The target is a bacterial phosphohistidine phosphatase.

Target sequence: MTKRIYFLRHAQAESSYEYQDRDRPLTELGRSQAAVIGSYFKEKNLVLDKILSSSAVRTTQTLDHLGLDTSKSSVSVEPRLYNADEKMLEQFFMTLENTVNSVLVIGHNPGLFHAAYAYSKESDNCTVFSYDLAMLCVFEANFEHWADFAERKIRCIDIIHPNITTTPDFSSKFA

Starting binder: MSDEPLEKEEMMRRVRERFPGYEVVDVPGDPLAFALRNPRTGRSVNLYPVPPADLEEFFAYLRRVAPRL

The two are predicted to dock like this:
């Protein structure tokens, strides 16, 4: 059974000096970045069965500004994704209902990067060495049950950048 | 053994050697990351250490990215 896994790092957010980190909202540029990524899903008529978002304002606002019709998606806002490492991300996948064939994760570095790096290394064609704001990585994986995710055969099939000039990112989620 | 990432400080040292016109700095708030920064533009890319087996591909990636910073 072919599964689609979409990793999205939150878009550009306001400086942490004015906000608690969890509460930093998107900038105007960040909202535009999210809209560009939303167009990828719309132009390709992609279906999302499950959406997992971190509970940070910048991740939930990134989801909001994708501009997608999520009425047929199961959307979960997950506090544990705020600080998830790659092992925690795998645990989320292993507990997905087997009716899910497509999942979008909206999260943070370093965990999102480490998972994307590891999965991209399982194929020879698009190794991920950095994970920019609002960068979308698309993975295709083959397995029958999500509980068997650890034994997947996975490859990166697309990488989408928002293609909007950004200021230098000194205020990542860990800055 | 060889599948472990290099130590962060060693990775930073190797990147400095290969990109002398750039700054290699810590990323505030992410002790695992470092950044390759163009001091003229202020643009940077955040990076993480890789295993020795990935170094050639990693530096090929940076050679493509650095001119765009």
């Amino acid at each position: 059974m072919t599964k689609r896994i979409y990793f999205l790092r939150h878009a550009q957010a306001e400086s942490s000096y004015e906000y608690q980190d969890r509460d930093r909202p998107l900038t105007e540029l960040g909202r535009s970045q999210a809209a560009v990524i939303g167009s990828y899903f719309k132009e390709k008529n992609l279906v999302l069965d499950k959406i997992l978002s971190s509970s940070a304002v910048r991740t939930t606002q990134t989801l909001d500004h994708l501009g997608l019709d999520t009425s047929k998606s199961s959307v979960s806002v997950e506090p544990r994704l705020y600080n998830a490492d790659e092992k925690m991300l795998e645990q989320f996948f292993m507990t997905l209902e087997n009716t899910v064939n497509s999942v979008l994760v909206i999260g943070h570095n370093p965990g999102l990067f480490h998972a994307a790096y590891a999965y991209s290394k399982e194929s020879d064609n698009c190794t991920v060495f950095s994970y920019d704001l609002a960068m979308l990585c698309v993975f295709e994986a083959n397995f029958e049950h999500w509980a068997d995710f650890a034994e997947r055969k996975i490859r990166c099939i697309d990488i989408i950048h928002p293609n909007i000039t950004t200021t230098p990112d000194f205020s990542s989620k860990f800055a | 053994m060889s599948d472990e990432p290099l130590e962060k400080e060693e990775m930073m040292r190797r990147v400095r050697e290969r990109f002398p016109g750039y700054e290699v700095v810590d990323v505030p708030g992410d002790p695992l990351a470092f950044a390759l920064r163009n001091p003229r533009t202020g643009r940077s890319v955040n990076l993480y250490p890789v295993p020795p087996a990935d170094l050639e591909e990693f530096f090929a990636y940076l050679r493509r990215v650095a001119p765009r910073l």

All structures and outcomes described here are computational predictions about the binding interface, not measurements.

The first design combined Asp30→Leu, Tyr48→Leu and Tyr61→Met in the starting binder, which served as the baseline. Asp30 had grazed the target's Pro110, Tyr48 had rested on Pro110 and Phe113, and Tyr61 had packed against Phe129 and Ser130 while hydrogen-bonding to that serine. According to the structural model, the mutations greatly decreased binding. No reliable pose emerged. Removing two interface rings at once may have been costly, but the effects could not be separated.

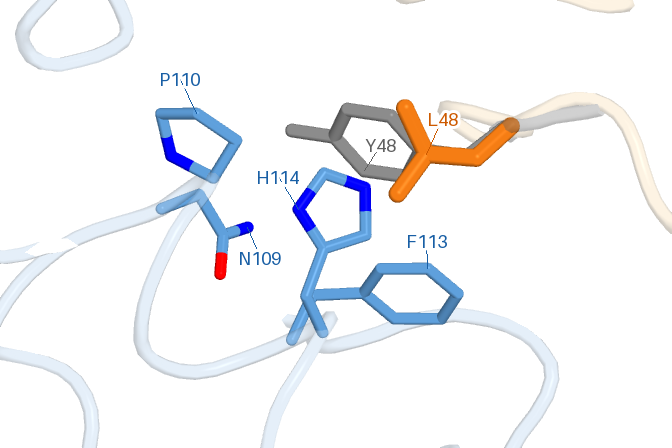
Tyr48→Leu laid onto the baseline's pose near the target's Pro110 and Phe113, with the old side chain gray, the new one orange and target residues blue. In every panel, a dashed line is a polar contact in that particular model; the text counts only contacts that most of the models share.

Next, Tyr61→Trp replaced the ring that lay against the target's Phe129 and Ser130, in the binder's second helix. The variant was predicted to keep about the same affinity and was not retained. Tryptophan packed on both residues but lacked the hydrogen bond to Ser130, which the binder's Asn46 backbone now supplied. The binder's Glu57 stopped packing on Thr127. Another aromatic ring could apparently do tyrosine's job.

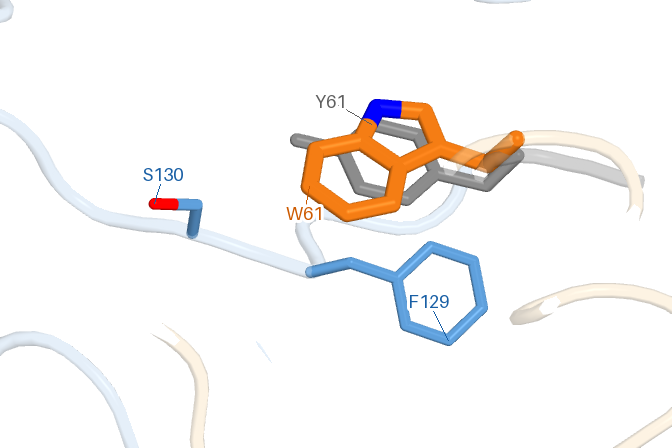
Tyr61→Trp beside the target's Phe129 and Ser130.

Glu57→Ala was then paired with Tyr61→Arg. Like Tyr61, Glu57 had leaned on the target's Phe129, and it had also formed a salt bridge with Lys121 and a hydrogen bond to Thr127. Against the baseline, the pair was predicted to make a poorer binder. Its placement was uncertain, perhaps because Phe129 lost both of these packing partners.

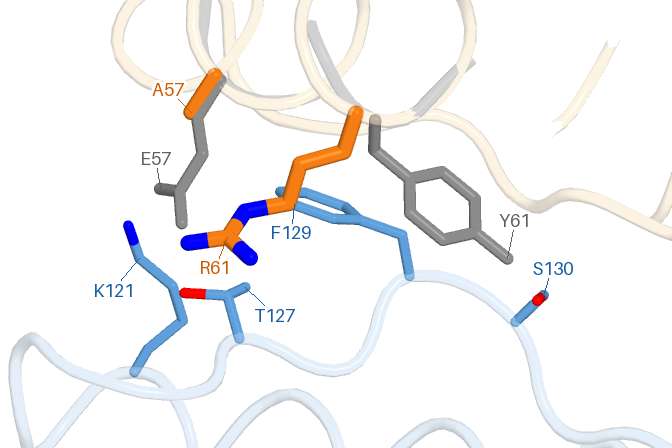
Glu57→Ala and Tyr61→Arg laid onto the baseline's pose near the target's Lys121, Thr127, Phe129 and Ser130.

Ser44→Lys altered a position in the binder's third strand that had no consistent target contact. Binding was expected to stay roughly level, and the baseline remained. Lysine found no lasting partner either, so its charge probably had little to act on, though the binder's Glu57 no longer packed on the target's Thr127.

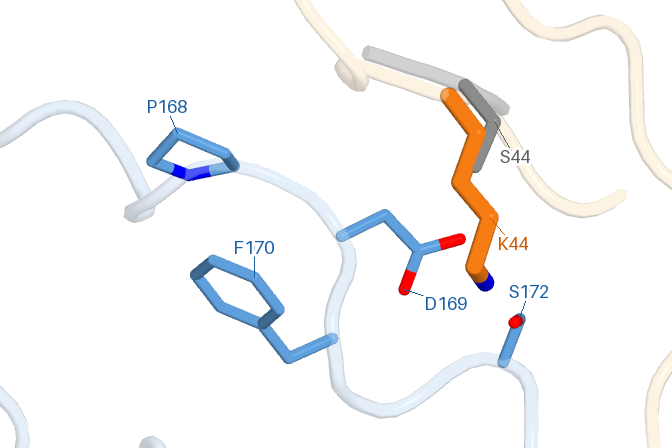
Ser44→Lys near the target's Pro168, Asp169, Phe170 and Ser172.

Tyr61→Gln exchanged the ring on the target's Phe129 and Ser130 for a flexible amide. The substitution sharply reduced predicted affinity and left the binder without a dependable pose. Glutamine can form hydrogen bonds but has no broad, flat face. Together with the tolerance of tryptophan, this suggested that aromatic packing mattered more here than the tyrosine hydroxyl.

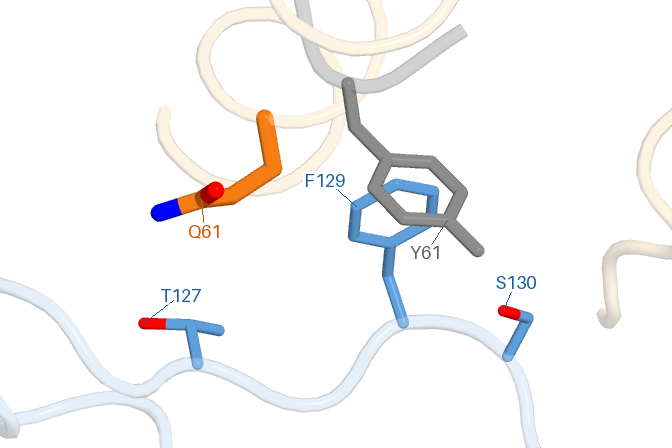
Tyr61→Gln with the target's Thr127, Phe129 and Ser130.

The following design carried Arg37→Lys, Tyr48→Lys and Asp54→Glu. Arg37 had no regular partner, while Tyr48 sat in a loop on the target's Pro110 and Phe113. Asp54 hydrogen-bonded to Tyr117 and formed a salt bridge with Lys121. In the model, binding was essentially unaffected, and the mutations were set aside.

The binder shifted, with Lys48 lying along the target's Phe113, His114 and Tyr117 and hydrogen-bonding to His114, which the binder's Asp30 and Leu32 also reached. Glu54 kept both polar interactions, and Lys37 remained unengaged. Glu57 lost its salt bridge and its packing on Thr127, so gains and losses may have cancelled.

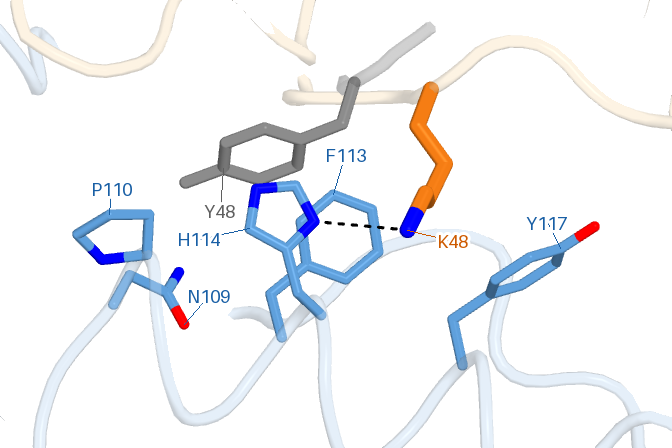
Tyr48→Lys among the target's Asn109, Pro110, Phe113, His114 and Tyr117.

Tyr48→Phe and Tyr61→Glu changed the tyrosines on the target's Pro110 and Phe113 and on its Phe129 and Ser130, respectively. The variant was predicted to lose much of its affinity, and no convincing complex formed. Given the glutamine result, losing the ring at position 61 was the likelier cause, although Phe48 could have contributed.

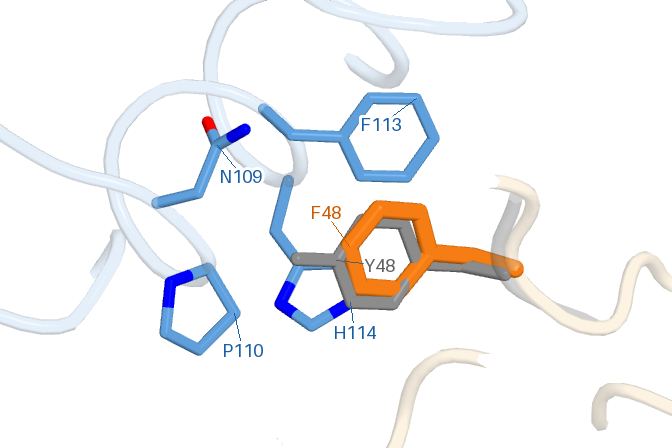
Tyr48→Phe laid onto the baseline's pose near the target's Pro110 and Phe113.

Arg37→Val came together with Glu57→Arg. Arg37, in the second strand, had no steady hold on the target, whereas Glu57 touched its Lys121, Thr127 and Phe129. Against the baseline, this was predicted to be a better binder, and it became the new baseline.

Arg57 hydrogen-bonded to the target's Lys121 backbone and to Thr127, and still packed on Phe129. Val37 made no lasting contact. The salt bridges from binder positions 54 and 57 both disappeared, so charge pairing with Lys121 seemed dispensable. Arginine's reach and hydrogen-bond donors may have suited this loop, but neither mutation was tested alone.

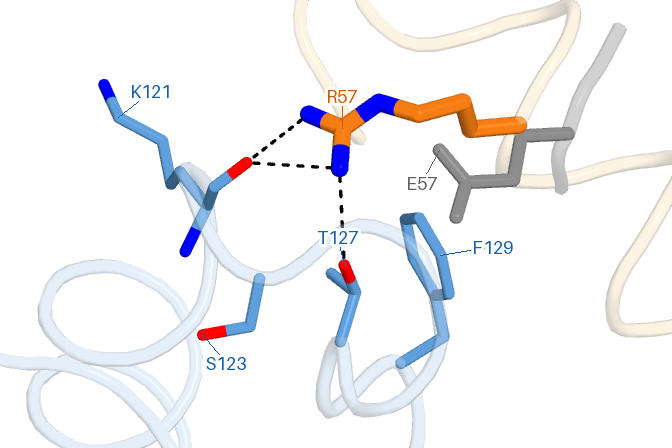
Glu57→Arg with the target's Lys121, Ser123, Thr127 and Phe129.

Met12→Lys changed a residue in the binder's first helix with no stable target contact. Binding was expected to decrease relative to the baseline, and methionine stayed. Lysine did not engage the target either, so the contacts offered no explanation. The charge might have disturbed the binder's own packing.

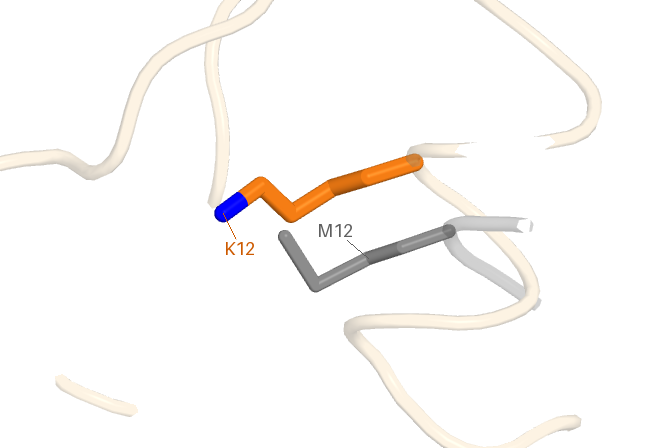
Met12→Lys, with no target residue close enough to be drawn.

Val37→Arg and Phe58→Leu restored arginine at a noncontacting position and shrank a side chain resting on the target's Phe129. The substitutions reduced predicted affinity. Leu58 still packed on Phe129, and Arg37 had no steady partner. The target's Ser130 lost its hydrogen bond from the binder's Tyr61 and gained one from the Asn46 backbone. Tryptophan at position 61 had made that same trade harmlessly, so the cause remained unclear.

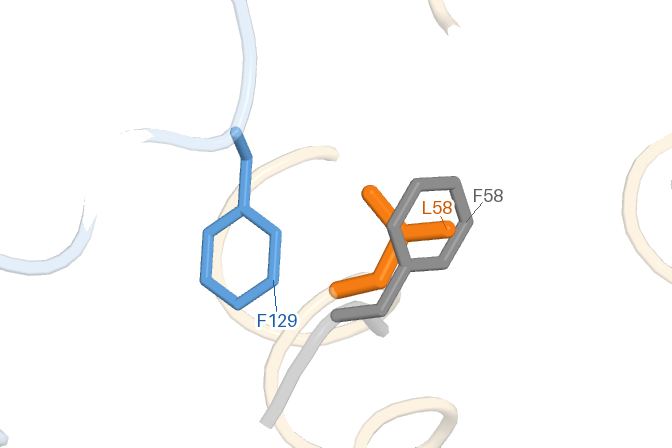
Phe58→Leu beside the target's Phe129.

Another design joined Arg43→Asp, Tyr48→Thr and Phe58→Leu. Arg43 had no persistent contact, Tyr48 covered the target's Pro110 and Phe113, and Phe58 met Phe129. According to the model, binding fell steeply, and the binder could not be placed reliably. Short, branched threonine may have failed to reach the target's helix, though the charge reversal and smaller residue at position 58 could have shared the blame.

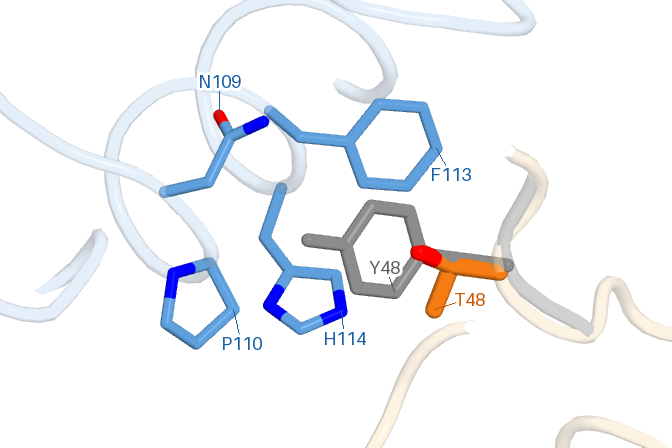
Tyr48→Thr laid onto the baseline's pose near the target's Pro110 and Phe113.

Ser44→Val was then combined with Phe58→Leu. The serine had no regular partner, while the phenylalanine packed on the target's Phe129. This variant roughly kept its predicted affinity and was not carried forward. The pose moved, with Leu58 still on Phe129 and Val44 making no steady contact. An aliphatic side chain at position 58 thus seemed tolerable, at least alongside Val44.

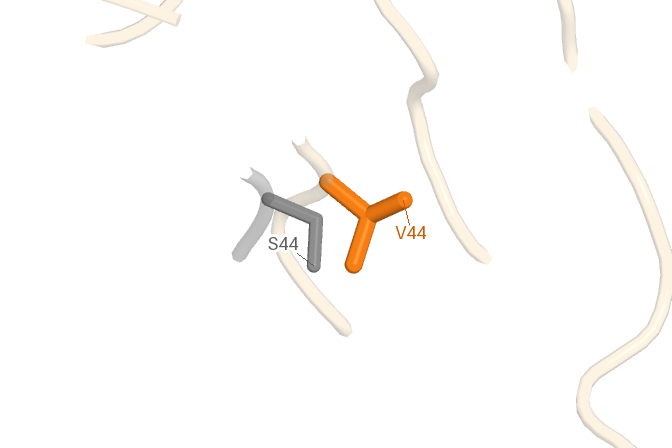
Ser44→Val, with no target residue near enough to be shown.

Asp30→Leu and Leu47→Tyr altered two marginal contacts, as Asp30 brushed the target's Pro110 and Leu47 skimmed Phe129 and Ser130. Against the baseline, the result was predicted to be a poorer binder. In a shifted pose, Leu30 only grazed Ser172. Tyr47 packed on Phe129 and Ser130, but the binder's Tyr61 lost both its packing and its hydrogen bond with Ser130. The added ring may have competed with the existing one.

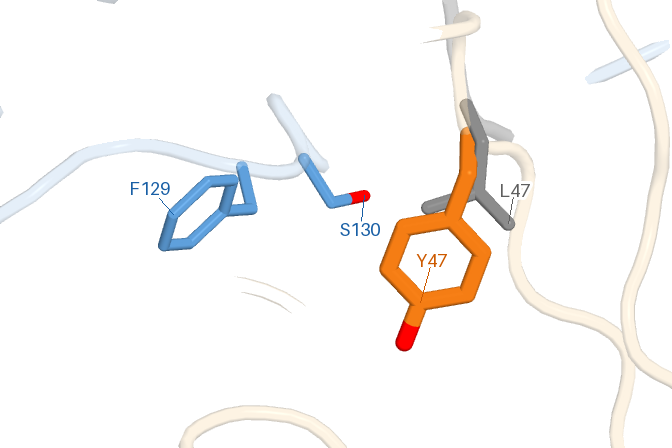
Leu47→Tyr next to the target's Phe129 and Ser130.

Three conservative mutations followed: Arg43→Lys, Val45→Ile and Tyr48→Phe. Arg43 had no steady partner, Val45 lightly touched the target's Ser130 and Asp132, and Tyr48 rested on Pro110 and Phe113. Binding was expected to decrease, and the baseline stood. Lys43 brushed Thr167, Ile45 packed on Ser130, and Phe48 added His114 to the tyrosine's partners. These contacts did not explain the decline, a reminder that touching more of a target need not help.

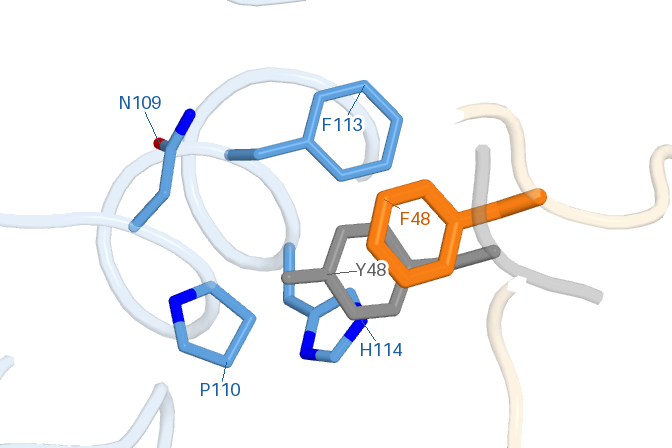
Tyr48→Phe with the target's Asn109, Pro110, Phe113 and His114.

Pro51→Phe changed a loop residue that packed on the target's Tyr117. The substitution greatly enhanced predicted affinity and gave a new baseline. Phe51 kept the packing and added a backbone hydrogen bond to Tyr117. Elsewhere, the binder's Val37 met the target's Phe170, and Asp54 regained its salt bridge with Lys121. Unlike proline, phenylalanine has a backbone NH to donate and allows the loop more freedom. Either feature, along with the larger ring, could have improved the fit.

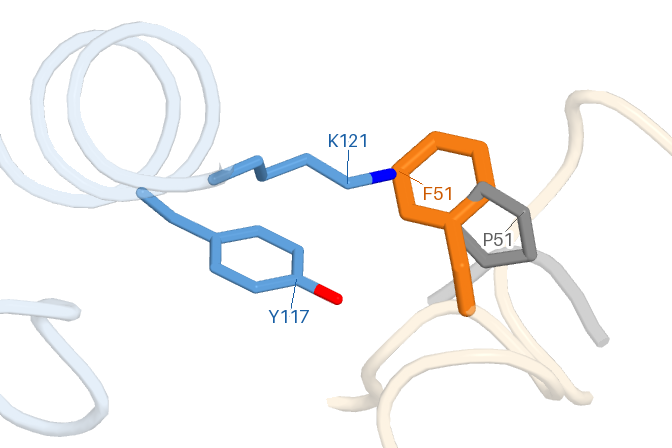
Pro51→Phe beside the target's Tyr117 and Lys121.

Val37→Arg, Ser44→Val and Tyr48→Leu were applied together. In this baseline, Val37 packed on the target's Phe170, Ser44 skimmed Pro168 and Phe170, and Tyr48 lay against Asn109, Pro110 and Phe113. According to the model, the mutations increased binding, and all were kept.

The binder shifted so that Leu48 packed on the target's Phe113, His114 and Tyr117. Its Asp30 packed on Pro110 and hydrogen-bonded to His114, and Leu32 moved from Pro110 to His114. Val44 brushed Ser171 and Ser172. Positions 25 and 37 both left Phe170, and Asp54 lost its salt bridge. The arrangement around His114 resembled that seen with Lys48, suggesting that a flexible, nonaromatic side chain allowed it, though no single mutation could be credited. Leu48 had also appeared in the first design, which lacked both Asp30 and Tyr61.

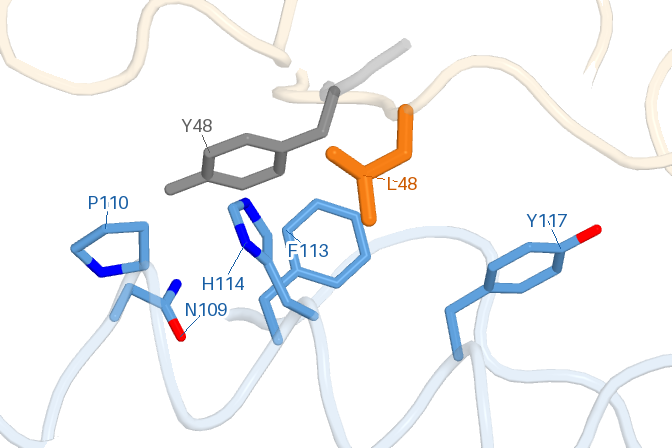
Tyr48→Leu among the target's Asn109, Pro110, Phe113, His114 and Tyr117.

That design was the best overall, with a confidently modelled interface and far better predicted binding than the start. It carried Ser44→Val, Tyr48→Leu, Pro51→Phe and Glu57→Arg, with position 37 back to arginine.

Final binder: MSDEPLEKEEMMRRVRERFPGYEVVDVPGDPLAFALRNPRTGRVVNLLPVFPADLERFFAYLRRVAPRL

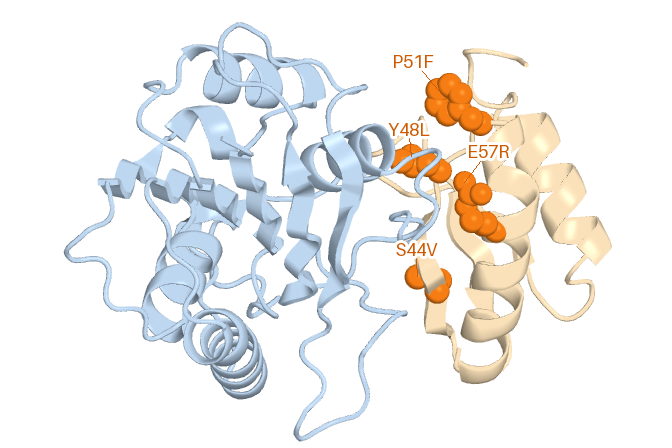
The whole final complex, with the target pale blue, the binder pale orange and side chains that differ from the start as orange spheres.

The predictions favor a binder that covers two neighboring patches on this target. On the helix bearing Pro110, Phe113, His114 and Tyr117, they favor phenylalanine over proline at binder position 51, the clearest single gain, with a backbone hydrogen bond to Tyr117. The best arrangement also used nonpolar packing from Leu32, Leu48 and Val50, with Asp30 hydrogen-bonding to the target's His114 and Asp54 to Tyr117.

At the target's Phe129 and Ser130, the predictions favor an aromatic ring at binder position 61, either tyrosine or tryptophan, supported by a hydrophobic residue at 58 and the long side chain of Arg57. Salt bridges to the target's Lys121 appear optional. They argue against nonaromatic residues at 61 and lysine at 12 and, less firmly because other mutations came along, against threonine or phenylalanine at 48, tyrosine at 47 and leucine at 30.